# Reading a binder interface on a Bacillota MPN domain protein

How does a small protein grip a surface that is both oily and charged? The target, an MPN domain-containing protein from Bacillota, offers a mostly helical site where leucine, isoleucine and methionine lie among acidic and basic side chains. A binder must cover the hydrophobic parts without leaving buried charges unpaired. Ours is a 69-residue, three-helix minibinder.

Target sequence: MKVQEKMKTYGSNTLTDSELISLIIGKRVKDRTAVEVADKVMESLPRQNLYYLGETCVQDLEAIYGVGEKSALALCAAIELGKRIRKSGVKLNAPDFSSPQNVASYLMEDMRFLSQEEFRAVYLTTKNQLIAVQTISRGSINASIAKGRDVLKYALRYNAAAIILAHNHPSGNPEPSHEDIAVTQRIADEGQIMEIPVLDHIIIGDGTYVSLCERGYI

Starting binder sequence: MSKREQELREFELAFLEEVDRYSGGKSGLSSEEFKAKNSRRLEKLFPDEAERMREIRELMRILREELGQ

All structures and binding effects here are model predictions, not experimental findings. Each trial makes one mutation in the binder and compares the result with the parent sequence, the best design up to that point.

## Trial 1: Gly24Lys

Is there any binding benefit from Gly24Lys, in the binder's first helix?

Prediction: None. It is a liability.

Gly24 only grazes the target's Ile145, yet with lysine there the binder has no reliable modelled placement. A long, positive side chain may be hard to accommodate where there was only a hydrogen. Glycine stays.

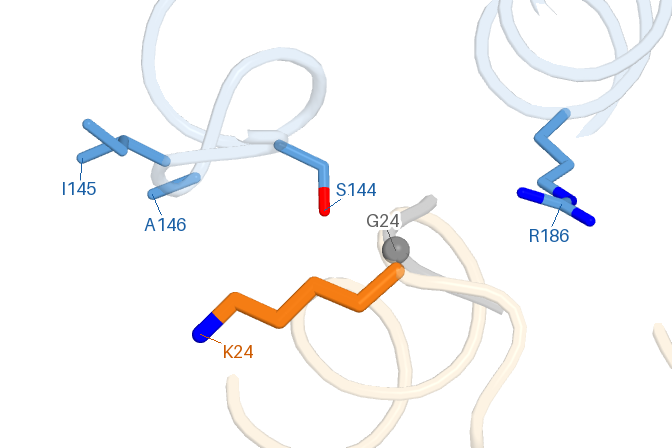
Gly24Lys near the target's Ser144, Ile145, Ala146 and Arg186, with the old residue in gray, the new side chain in orange and target residues in blue. Here and below, any dashes link polar atoms that lie close in one sampled model; some don't hold up in repeat predictions, and the text doesn't count them.

## Trial 2: Ser23Ile

Does Ser23Ile, one position earlier, hurt or help binding?

Prediction: It hurts.

The backbone of Ser23 hydrogen bonds to the target's Arg186 and Glu190. With isoleucine, the way the binder docks becomes uncertain. A branched hydrocarbon probably crowds a polar spot where the main chain must come close. Serine is kept.

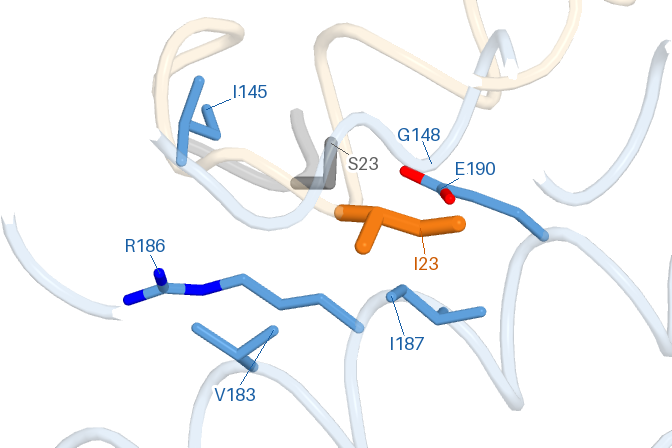
Ser23Ile, laid onto the parent's pose, near the target's Ile145, Gly148, Arg186 and Glu190.

## Trial 3: Met60His

What is Met60His, in the third helix, likely to do to binding?

Prediction: Likely enhance it greatly.

Met60 rests against the target's Leu156. Histidine keeps that contact, reaches Met194 and Ile196, and hydrogen bonds to the backbone of Met194. Its ring offers both a flat packing face and polar nitrogens, which plausibly suits a hydrophobic patch with an available backbone group.

Elsewhere, the binder's Tyr22 gains a backbone hydrogen bond to Arg186, its Ser23 bonds to the backbone of Gly148, and its Ile56 meets Glu195, while its Leu42 leaves Ile193. His60 joins the parent sequence.

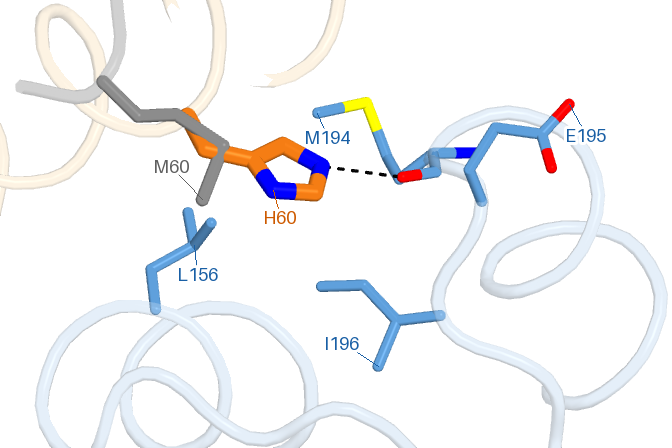
Met60His, with the old binder laid onto the new pose, beside the target's Leu156, Met194, Glu195 and Ile196.

## Trial 4: Tyr22Trp

Is the Tyr22Trp variant, altered in the first helix, likely to gain or lose affinity?

Prediction: Likely to lose a great deal.

Besides its backbone bond, Tyr22 lies against the target's Arg186, Asp189 and Glu190 and hydrogen bonds to Asp189. The tryptophan variant cannot be placed with confidence. Although still aromatic, tryptophan is wider and lacks the hydroxyl, so it probably cannot reproduce this fit. Tyrosine stays.

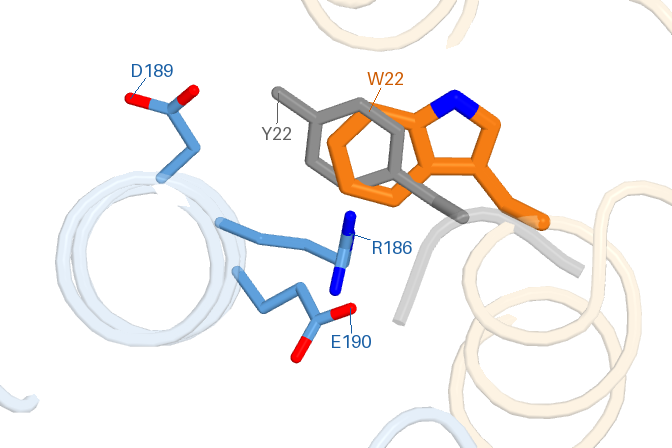
Tyr22Trp beside the target's Arg186, Asp189 and Glu190.

## Trial 5: Glu7Gln

Does Glu7Gln, early in the first helix, bring any binding benefit?

Prediction: No real benefit, no real harm.

Neither side chain makes lasting contact with the target, which probably explains why removing the charge matters so little. The parent sequence keeps Glu7.

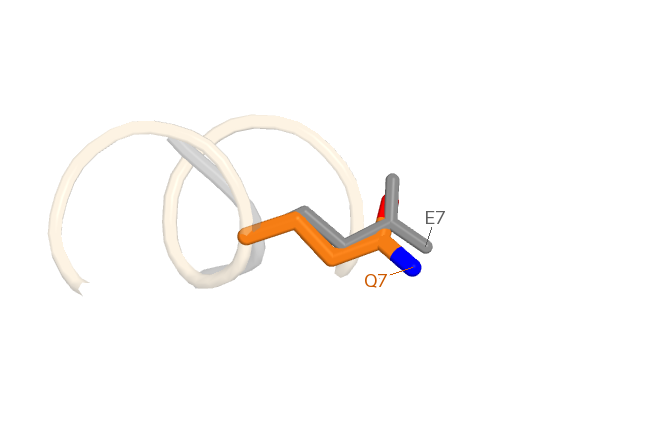
Glu7Gln, with the old binder laid onto the new pose and no target residue near enough to draw.

## Trial 6: Phe34Met

Would you say that Phe34Met, in the second helix, hurts or helps binding?

Prediction: It hurts badly.

Phe34 sits against the target's Asp189 and Glu190, and with methionine no dependable docked arrangement emerges. Even acidic residues have carbon atoms to pack against, and a rigid ring may cover them, or brace the binder, better than a flexible chain. Phenylalanine remains.

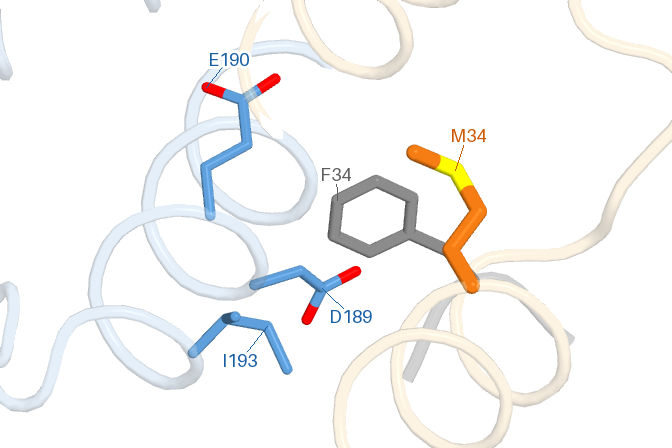
Phe34Met, laid onto the parent's pose, near the target's Asp189, Glu190 and Ile193.

## Trial 7: Leu16Phe

What is Leu16Phe, in the first helix, likely to do to binding?

Prediction: Likely enhance it greatly.

Leu16 touches the target's Arg149 and hydrogen bonds to it through the backbone. Phenylalanine preserves both interactions and extends to Leu152 and Lys153. The larger ring seems to suit a shelf formed by leucine and the hydrocarbon stems of two basic residues. The binder's Phe15 also picks up contact with Leu152, and its Ile56 with Met194. The parent sequence now carries Phe16 and His60.

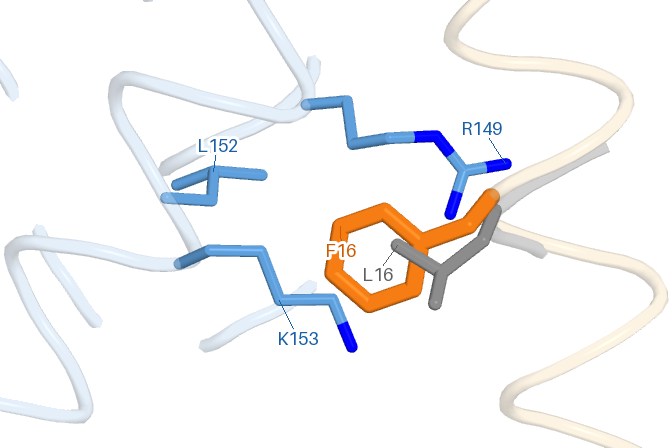
Leu16Phe beside the target's Arg149, Leu152 and Lys153.

## Trial 8: Phe16Tyr

Should Phe16Tyr, at the same position, gain or lose affinity?

Prediction: Likely to lose affinity.

Tyrosine retains the interactions with the target's Arg149 and Leu152 but gives up Lys153, and its hydroxyl gains no hydrogen bond to the target. Taken with leucine, this suggests that the position favors a large, fully nonpolar side chain. Phe16 stays.

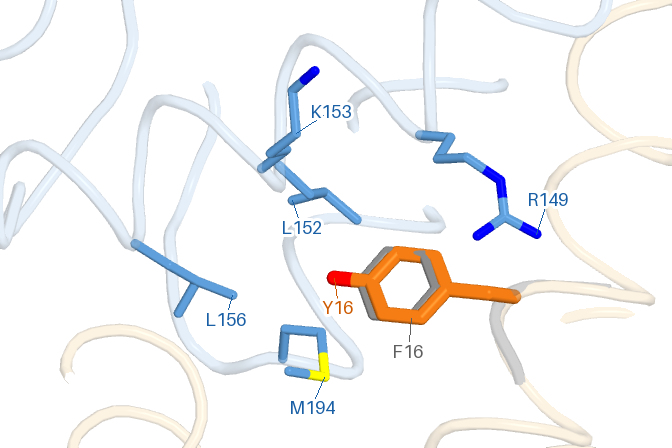
Phe16Tyr with the target's Arg149, Leu152, Lys153, Leu156 and Met194.

## Trial 9: Ile56Thr

Is there any binding benefit from Ile56Thr, in the third helix?

Prediction: None. It is a serious liability.

Ile56 contacts the target's Met194 and Glu195, whereas threonine reaches only Glu195. The binder's Leu42 regains Ile193 and its Leu67 shifts from Arg157 to Leu156. Threonine is branched like isoleucine but shorter and polar, so the likely cost is poorer hydrophobic cover for Met194. Isoleucine is retained.

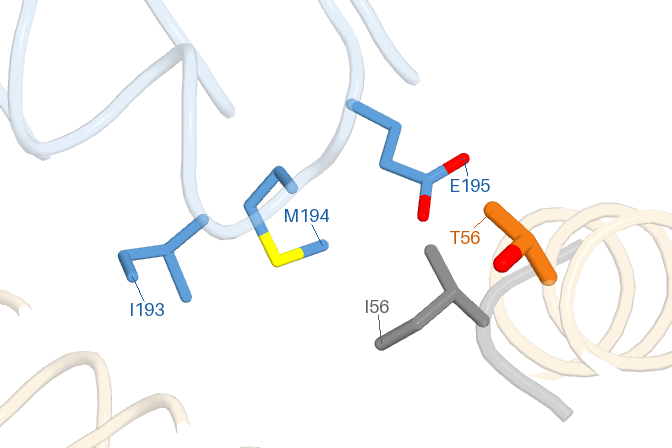
Ile56Thr near the target's Ile193, Met194 and Glu195.

## Trial 10: Arg64Thr

Does Arg64Thr, farther along the third helix, hurt or help binding?

Prediction: It hurts considerably.

Arg64 stretches across the target's Leu156, Arg157 and Asn159 and hydrogen bonds to Asn159. Threonine manages only a hydrogen bond to the backbone of Leu156. The binder's Leu59 and Leu67 also lose Met194 and Arg157, respectively, although its Leu42 and Met53 gain contacts. Arginine's length apparently lets it pack and bond at once, and it stays.

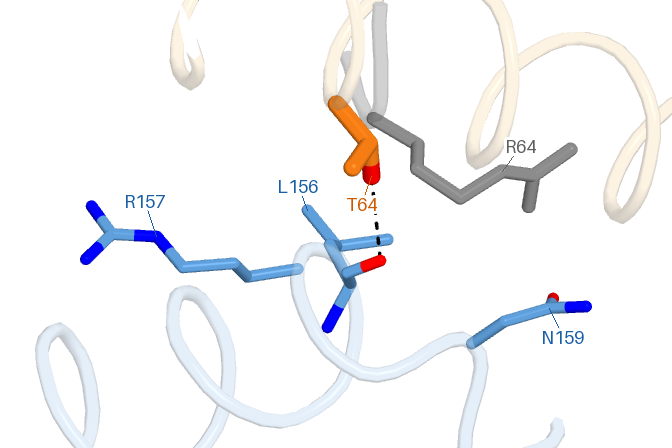
Arg64Thr beside the target's Leu156, Arg157 and Asn159.

## Trial 11: Asp20Tyr

What is Asp20Tyr, in the first helix, likely to do to binding?

Prediction: Likely diminish it sharply.

Asp20 forms a salt bridge with the target's Arg149. Tyrosine trades this for packing against Ile145, Ala146 and Arg149. The binder's Phe16 loses its backbone bond to Arg149 and its Ile56 loses Met194, while its Leu42 regains Ile193. Touching more residues seems a poor substitute for pairing the arginine's charge. Asp20 is kept.

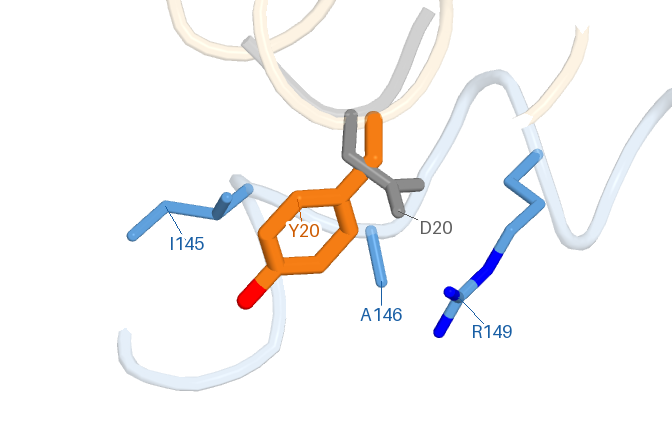
Asp20Tyr near the target's Ile145, Ala146 and Arg149.

## Trial 12: Tyr22Arg

Is the Tyr22Arg variant likely to gain or lose affinity?

Prediction: Likely to lose much of it.

Arginine might seem a natural partner for the target's Asp189 and Glu190, but the modelled docking becomes unreliable. Tyr22 also lies against the target's Arg186, which could repel another positive charge. Since tryptophan fares poorly too, the position probably depends on tyrosine's particular shape and hydroxyl. The parent sequence is unchanged.

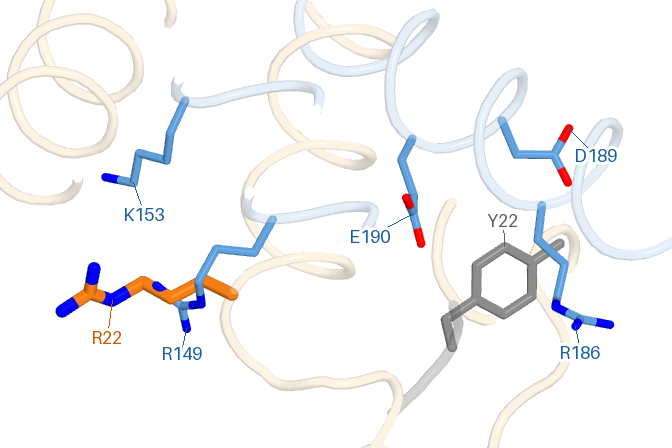
Tyr22Arg, laid onto the parent's pose, with the target's Arg186, Asp189 and Glu190 among the residues drawn.

## Trial 13: Glu12Asp

Does Glu12Asp, in the first helix, offer any binding benefit?

Prediction: None. It is a drawback.

Glu12 makes a salt bridge with the target's Lys153, which aspartate only brushes. The binder's Ile56 also slips off Met194. The charge is the same, so the likely problem is reach: aspartate is one carbon shorter. Glutamate stays.

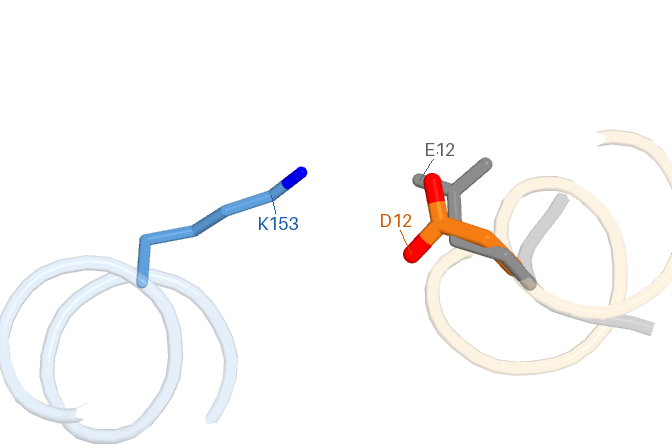
Glu12Asp beside the target's Lys153.

## Trial 14: Phe15Thr

Will Phe15Thr, one turn along, hurt or help binding?

Prediction: It hurts severely.

Phe15 spans the target's Leu152, Glu190, Ile193 and Met194, and threonine keeps only Ile193. The binder's Phe34 gains Ile193, but its Tyr22 loses the backbone bond to Arg186, its Ser23 the bond to Gly148, and its Lys35 a salt bridge to Asp189. These wider losses suggest that the ring seats the surrounding interface as well as covering a hydrophobic patch. Phe15 remains.

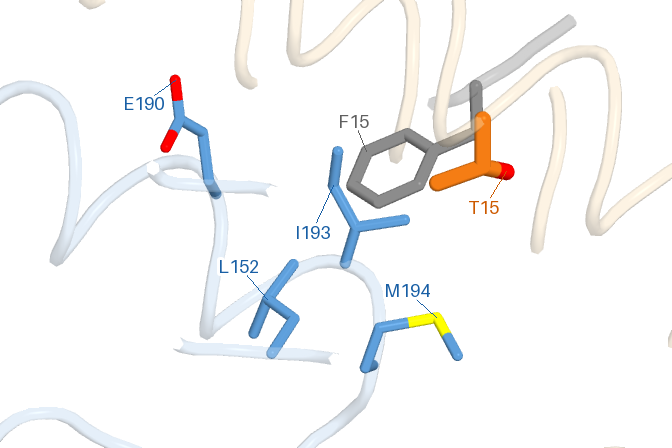
Phe15Thr with the target's Leu152, Glu190, Ile193 and Met194.

## Trial 15: Ser31Lys

What is Ser31Lys, in the second helix, likely to do to binding?

Prediction: Likely diminish it greatly.

Ser31 hydrogen bonds to the target's Asp189. Lysine lies against that residue and forms a salt bridge, while the binder's Ile56 loses Met194. These contacts do not readily explain so large a drop. One possibility is that lysine competes with the binder's Lys35, which already pairs with Asp189. Serine is kept.

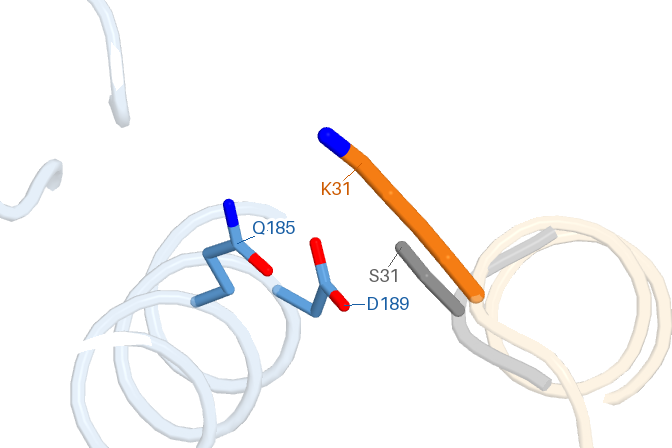
Ser31Lys near the target's Gln185 and Asp189.

## Trial 16: Lys35Arg

Is Lys35Arg, also in the second helix, likely to gain or lose affinity?

Prediction: Likely neither; affinity probably holds.

Both side chains rest against the target's Asp189 and form a salt bridge with it. The binder's Phe15 loses Leu152, with little apparent cost. Either long, positive residue seems to serve, and the parent sequence keeps lysine.

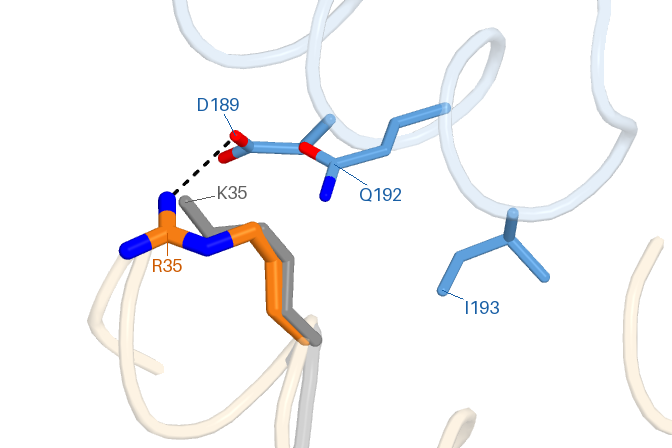
Lys35Arg beside the target's Asp189, Gln192 and Ile193.

## Trial 17: Phe11Ser

Is there any binding benefit from Phe11Ser, in the first helix?

Prediction: None. It is a major liability.

Phe11 makes only glancing contact with the target's Ile193 and Met194, yet the serine variant has no trustworthy bound position. Direct contacts do not account for this. The ring may instead support the binder's own fold or neighboring interface residues. Phenylalanine stays.

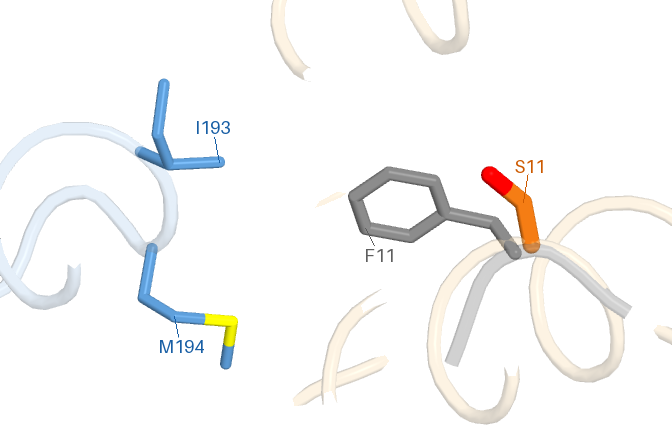
Phe11Ser near the target's Ile193 and Met194.

## The resulting design

The best design carries Met60His and Leu16Phe. It is predicted to bind far better than the starting sequence, and its interface is modelled with confidence.

Final binder sequence: MSKREQELREFELAFFEEVDRYSGGKSGLSSEEFKAKNSRRLEKLFPDEAERMREIRELHRILREELGQ

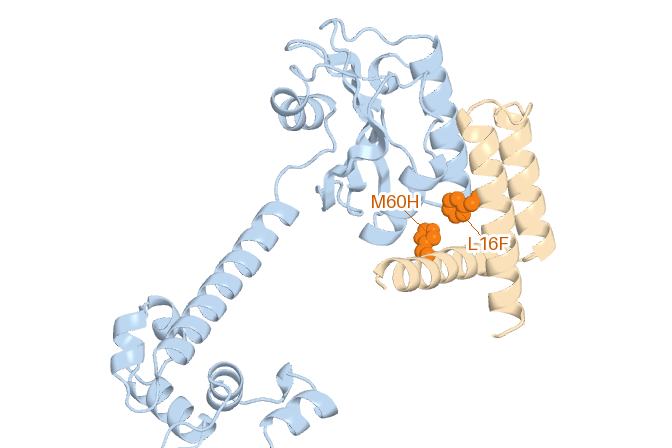
The final complex, with the target in pale blue, the binder in pale orange and the Leu16Phe and Met60His side chains as orange spheres.

## What this target wants from a binder

The predictions favor generous hydrophobic cover of the target's Leu152, Ile193 and Met194, supplied by the binder's Phe15, Phe16 and Ile56. Toward the target's Leu156, they favor side chains that both pack and hydrogen bond: His60 bonds to the backbone of Met194, and Arg64 reaches Asn159.

For the target's basic residues, the predictions favor acids of the right length, with Glu12 meeting Lys153 and Asp20 meeting Arg149. Around its Asp189 and Glu190, they favor the rings of Tyr22 and Phe34, a small polar Ser31, and either lysine or arginine at binder position 35.

In the binder, the computed results argue against adding bulk at Ser23 or Gly24, adding a hydroxyl to Phe16, or putting small polar residues in place of Phe11, Phe15, Ile56 or Arg64. They also warn against choosing by chemical class alone: another aromatic at position 22, a shorter acid at 12 and an extra positive charge facing Asp189 all weaken predicted binding.